# Binder design against Dephospho-CoA kinase domain containing, isoform CRA_c

Target sequence: MFLVGLTGGIASGKSSVIQVFQQLGCAVIDVDVIARHIVQPGCPAHRRIVEAFGTEVLLENGDINRKVLGDLIFNQPDRRQLLNSITHPEIRKEMMKETFKYFLRAGNVPTRLLVSTSF

Starting minibinder: QMSLKEYVIAFLQKWFEFKEEVKKKAENGEIRNSSDIDKIIKLGAEKFYDLFPSFSKEEIEKIILQAFKELEQ

Here is the predicted structure of the unmutated complex.
Amino acid sequence: MFLVGLTGGIASGKSSVIQVFQQLGCAVIDVDVIARHIVQPGCPAHRRIVEAFGTEVLLENGDINRKVLGDLIFNQPDRRQLLNSITHPEIRKEMMKETFKYFLRAGNVPTRLLVSTSF
Amino acid sequence: QMSLKEYVIAFLQKWFEFKEEVKKKAENGEIRNSSDIDKIIKLGAEKFYDLFPSFSKEEIEKIILQAFKELEQ
Repeated sequence: MFLVGLTGGIASGKSSVIQVFQQLGCAVIDVDVIARHIVQPGCPAHRRIVEAFGTEVLLENGDINRKVLGDLIFNQPDRRQLLNSITHPEIRKEMMKETFKYFLRAGNVPTRLLVSTSF
Repeated sequence: QMSLKEYVIAFLQKWFEFKEEVKKKAENGEIRNSSDIDKIIKLGAEKFYDLFPSFSKEEIEKIILQAFKELEQ
């Protein structure tokens, strides 16, 4: 049994590394995928982002406009902390659920956690 | 406030400790089969609660229980 942590920026080729681990039969928890999912319309974090930053951060279809939101928090530590306070609890909840799902399914099967973040 | 990277590192450390504790309890007979799932849930909540400042231990237990229910699907 072993536990693997993987961190890196977008240019690090982490998607290829993740695929290799998946081909070896590792359970992979991709935090960047989780982060994108928990901000979709209908999720609590989406509503809270709109409440905190206004509808100006939305695309016409209701999705988060990542460029506009990124510009709003650029060099703004207080705004970045606010965004993190909205999203991190939802990310943490989903990480916990996914991790324990693999543990409960297989008993003591090793869970390999791959962390991929561009934030 | 932890960065997400710092959080993941702390989470992995707690995960390793949790797995070792479950293994010890299985070896000494405290956790024997699926009827002891509530003991695993409580141990998980106790090990991880300080990484979830927004949630009580009971809320963490519910998250772990939900993972089990989703697995049964």

All structures and binding outcomes described here were computed, and none was measured in an experiment.

## The binder's first and third helices

The first candidate, Y7Q+I64M+L71Q, brought a predicted loss. It made a side chain polar in each of helices 1 and 3, and exchanged a helix 3 isoleucine for flexible methionine. Neither it nor the starting design could be placed reliably on the target, so contacts could not explain the difference. The starting design remained the incumbent, the best so far and the basis for the next candidate.

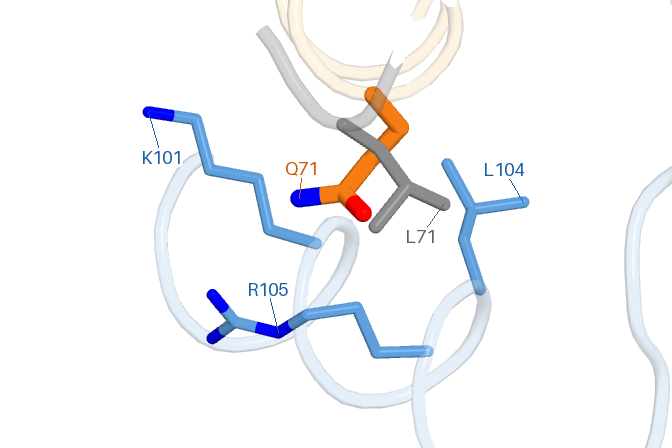
L71Q beside target K101, L104 and R105, with the old side chain gray, the new one orange and target residues blue. Each close-up shows one of several predicted models, with close polar atoms joined by dashes; the text counts only contacts that most of the models share.

K19H+F68Y produced a large predicted gain and became the incumbent. The binder now had a well-defined modelled position, with H19 in helix 1 against target M1 and F103, and Y68 in helix 3 against target L104. Both new side chains offer a ring that can cover nonpolar surface and a polar edge that tolerates water. Because they arrived together, neither could be credited alone.

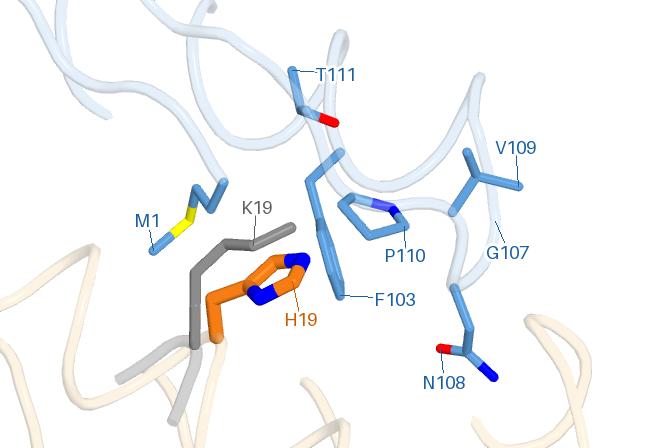
K19H with target M1, F103 and the stretch from G107 to T111.

With L12R+H19V+Y68F, predicted binding was essentially unchanged, and the incumbent stayed. The binder shifted: L12 had touched target V115, whereas R12 lay against target F103 and P110. V19 only grazed target N108, and F68 met target F100 as well as L104. Binder Y7 left target R92 and formed a hydrogen bond to target T99. The new contacts may have offset those given up.

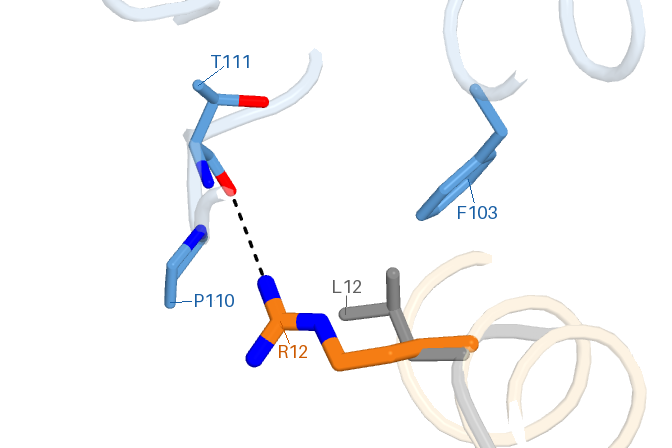
L12R near target F103, P110 and T111, with the old binder laid onto the new pose.

## Helix 1 and the surface around target F103

The single replacement W15F gave a predicted gain and was carried forward. In the middle of helix 1, W15 had touched target T99, F100, F103 and L113, and F15 kept all but L113. The gain thus came without added contacts, perhaps because the smaller aromatic ring sat more comfortably against this largely nonpolar stretch of target helix.

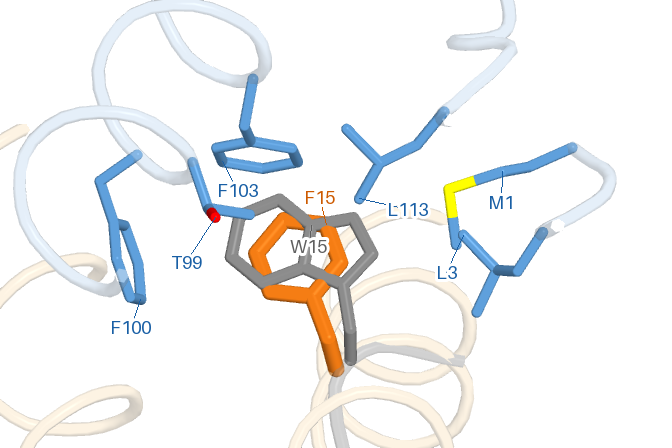
W15F among target residues including T99, F100, F103 and L113.

Y7F+F15W+H19K led to a predicted loss. F7 still lay against target R92 and M95, and W15 kept the partners of F15, but K19 met target V109 in place of M1 and F103. Binder L4 and A67 also parted from target I91 and F100, respectively. Undoing the previous gain probably contributed, although the other replacements may have added to the cost.

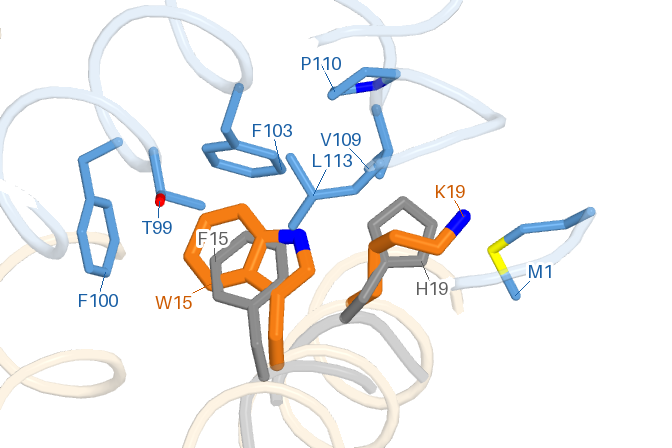
F15W+H19K with target M1, T99, F100, F103 and V109.

For L12M+A67V, the predicted loss was large. M12 in helix 1 kept target L3 and V115 and reached farther along a strand to target V4 and G5. In helix 3, V67 kept target K97 and K101 but lost F100, while binder F15, I37 and F48 each gave up a contact. A longer or more branched side chain may have propped the surfaces apart, so that local additions came at a wider cost.

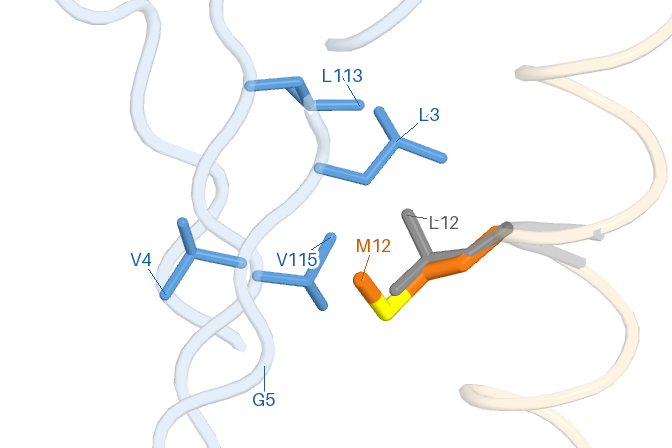
L12M beside target L3, V4, G5, L113 and V115.

V8I+F18M+I64V caused a large predicted loss. In the incumbent, V8 had rested against target M95 and V115, F18 against target F100 and F103, and I64, from helix 3, against target F100. The candidate could not be placed with confidence. All the new residues were hydrophobic, which suggests that this surface was sensitive to side-chain shape as well.

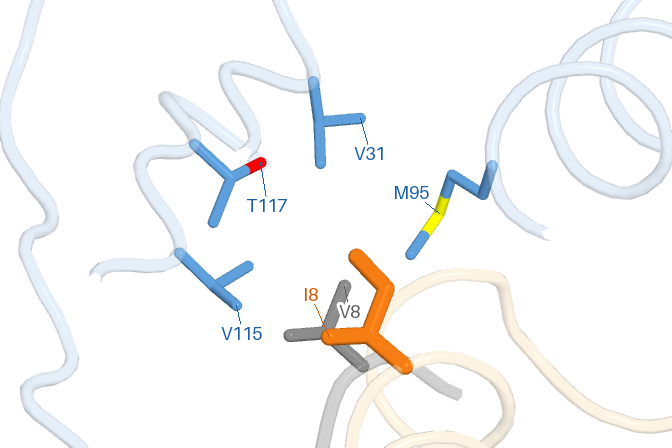
V8I with target V31, M95, V115 and T117.

The combination F16Y+F18H+P53S resulted in a large predicted loss. Binder F16 had touched target M1, and the loop residue P53 had only brushed target R92. Putting a smaller, more polar histidine at 18, opposite the rings of target F100 and F103, was a plausible cause, but no dependable complex emerged to support that reading.

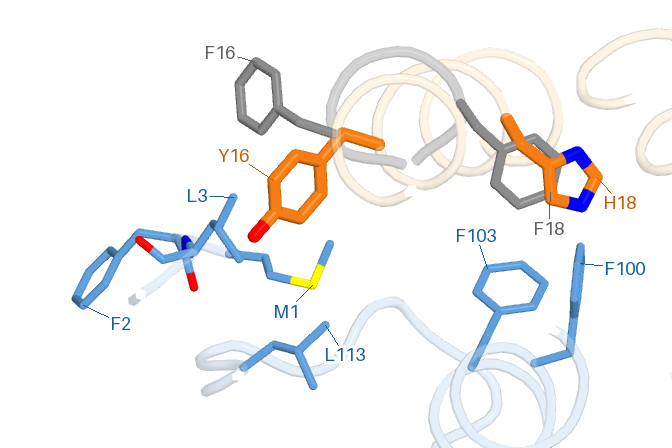
F16Y+F18H near target M1, L3, F100 and F103.

## Along the target helix from H88 to R105

L4I+F15M+F48L came out as a predicted loss. Near the start of helix 1, I4 kept target F119 and traded target I91 for H88. M15 retained the partners of F15, and L48 in helix 2 still touched target M96 and F100, yet binder V22 and I37 came away from target F103 and L104, respectively. Removing the aromatic rings may have loosened the fit even where the partners stayed the same.

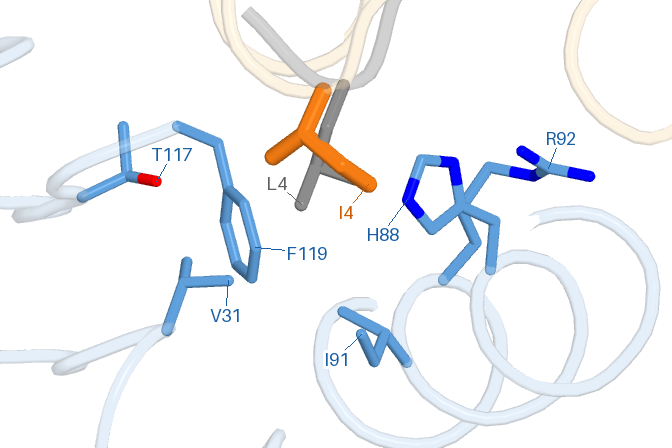
L4I among target residues including H88, I91 and F119.

Next came L4I+F18I+A67D, with a large predicted loss and no reliable binding position. It removed the F18 ring from target F100 and F103 and put a charge where little A67 had nestled among target K97, F100 and K101. Lysines can favor a nearby aspartate, but burying its charge beside a phenylalanine is costly. The effects of the individual replacements could not be separated.

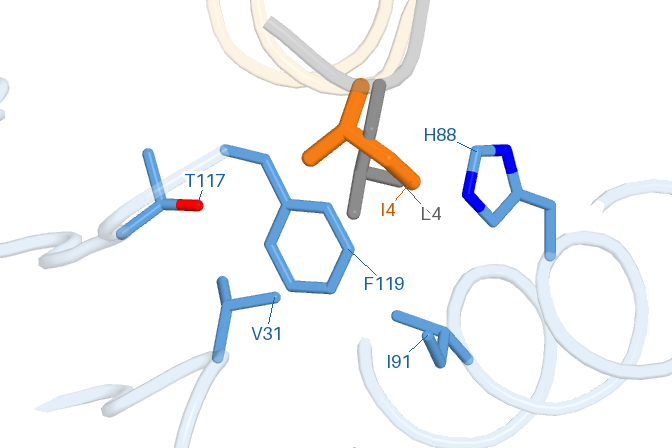
L4I with target V31, H88, I91, T117 and F119.

F18M+E70Q suffered a large predicted loss. Binder E70, in helix 3, had formed salt bridges with target K97 and K101, despite lying near the like-charged target E98. Glutamine removed that charge while methionine removed the ring at 18, and the binder's placement became uncertain. Either could have been responsible, though every candidate that altered F18 had fared this poorly.

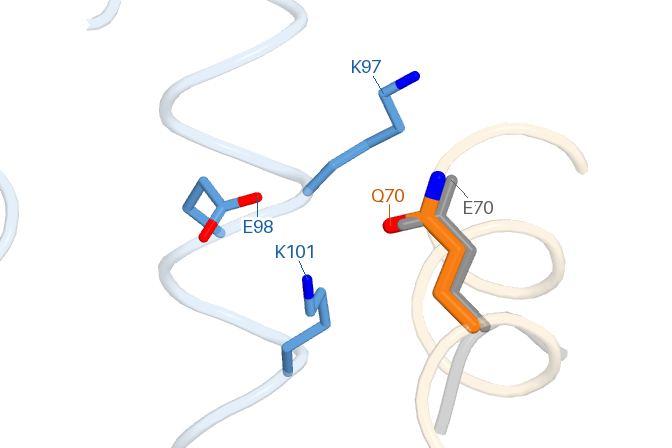
E70Q beside target K97, E98 and K101.

On its own, I40A brought a large predicted loss. This helix 2 isoleucine had made only glancing contact with target F103 and L104, yet without it the complex was no longer well defined. Such light contact did not explain the result. I40 may have supported the binder's own helical packing, a job for which alanine would be too small.

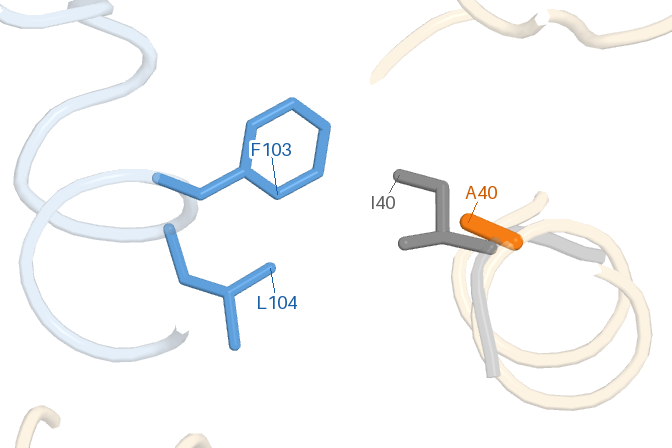
I40A next to target F103 and L104.

I60D yielded a large predicted loss. In helix 3, I60 had lain against target M96, and with aspartate there the binder found no convincing position. A carboxylate is a poor partner for methionine's nonpolar side chain, and it may also have disturbed the binder's core.

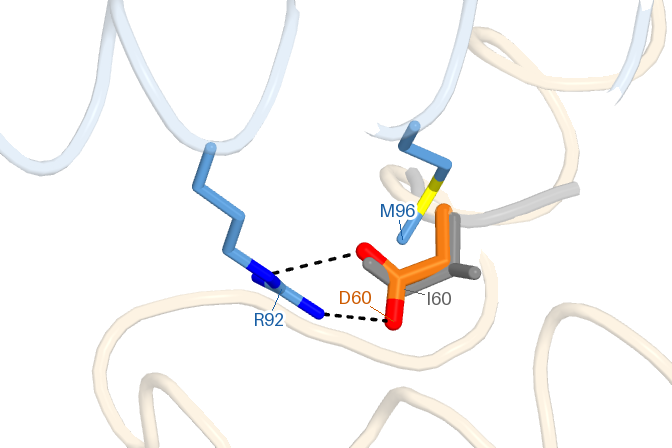
I60D near target R92 and M96.

## Helix 1 between target H88 and M1

The outcome of F15I was a predicted loss. I15 kept target T99 and F103, left F100, and picked up M1, L3 and L113. Elsewhere, binder V22, I60 and A67 lost touch with target F103, M96 and K101, respectively. Together with the tryptophan result and the less clear-cut methionine one, this suggested that a single flat ring best seated helix 1.

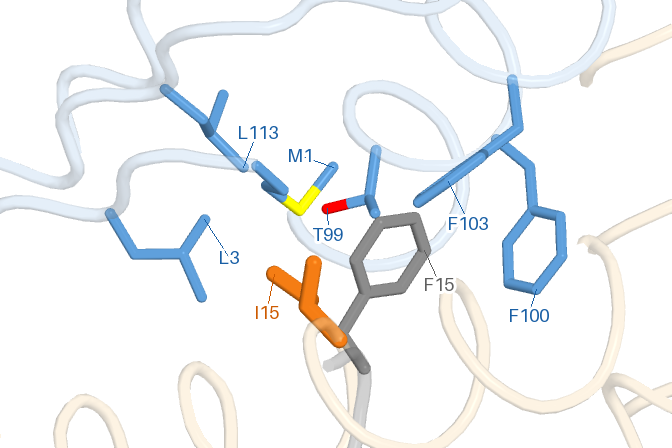
F15I surrounded by target M1, L3, T99, F100, F103 and L113.

L4I+Q13S+F16Y delivered a predicted gain and became the incumbent. I4 added target H88 to the I91 and F119 that leucine had touched. Position 13 had no persistent target contact before or after, and Y16 stayed against target M1. Hydrogen bonds appeared from binder Y7 to the backbone of target R92 and from binder H19 to target T111, while binder F15 exchanged target F100 for L3. Helix 1 may have settled slightly differently, but this candidate alone could not show which replacement mattered.

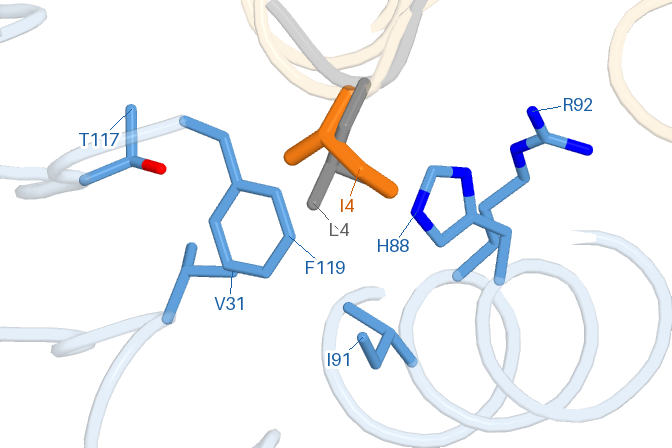
L4I near target H88, I91, R92 and F119.

Reverting position 4 with I4L gave a predicted loss, so isoleucine stayed. L4 touched target H88 and I91 but missed F119, and binder F52 separated from target K93. This isolated a benefit of isoleucine in this background, possibly because its branching close to the backbone let it span the target's helix and loop. In the earlier losing candidates with L4I, the accompanying replacements may have masked that benefit.

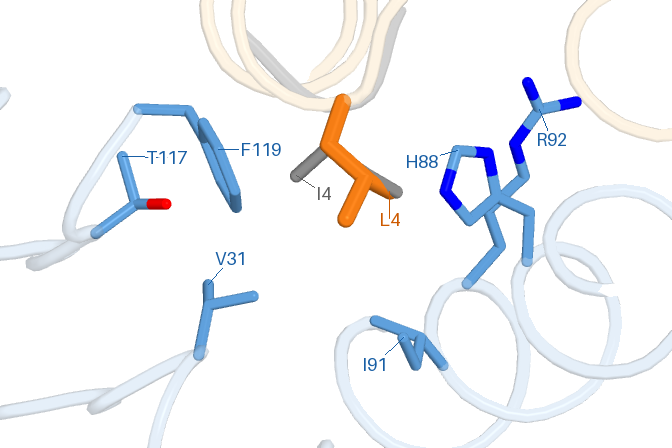
I4L alongside target H88, I91, R92 and F119.

Y16F left predicted binding about level, and the incumbent was retained. F16 kept target M1 and added target L3 to no evident advantage. The tyrosine hydroxyl therefore seemed dispensable, and was unlikely to account for the earlier gain.

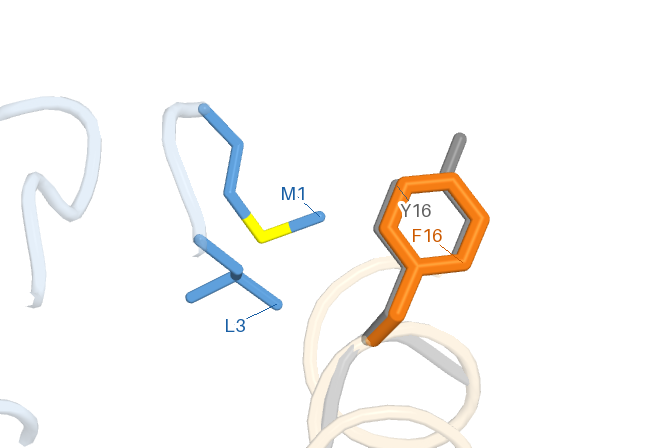
Y16F with target M1 and L3.

## The whole interface

The best design overall was the starting sequence with L4I+Q13S+W15F+F16Y+K19H+F68Y. It represented a large predicted gain over the start and had a confidently modelled interface.

Final minibinder: QMSIKEYVIAFLSKFYEFHEEVKKKAENGEIRNSSDIDKIIKLGAEKFYDLFPSFSKEEIEKIILQAYKELEQ

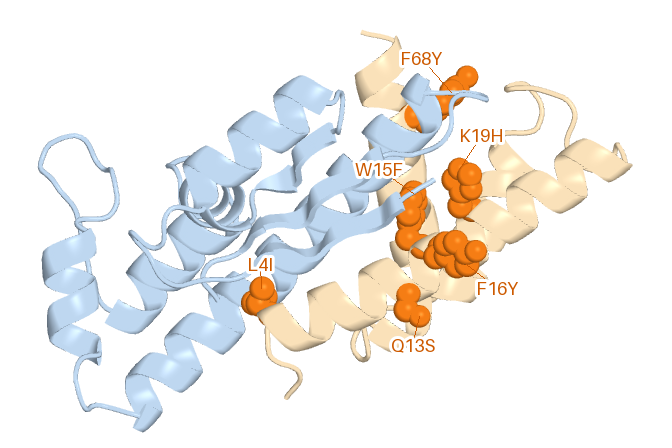
The whole final complex, with the target pale blue, the binder pale orange and side chains that differ from the start as orange spheres.

The predictions favored a binder that covers the target helix from H88 to R105, and the neighboring strands, with closely fitted nonpolar side chains. The clearest preferences, each backed by a single replacement, were isoleucine at binder position 4 against target H88, I91 and F119, phenylalanine at 15 against target T99 and F103, and isoleucines at 40 and 60 beside target L104 and M96, respectively. Position 16 accepted either phenylalanine or tyrosine.

Combined replacements pointed less firmly to phenylalanine at 18 against target F100 and F103, a small residue at 67, and glutamate at 70 paired with target K97 and K101. Binder H19 and Y68 were favored as a pair, although a shifted arrangement with R12 did about as well without them. Binder Y7, V8, F11, F48, I63 and L71 added to the cover of the target helix, but none was tested alone.

The changes to avoid, by these predictions, were shrinking binder I40, placing an acid at 60, and using leucine at 4 or tryptophan or isoleucine at 15. Replacing F18 or enlarging A67 also looked risky. Against this target, one hydrophobic side chain often could not stand in for another.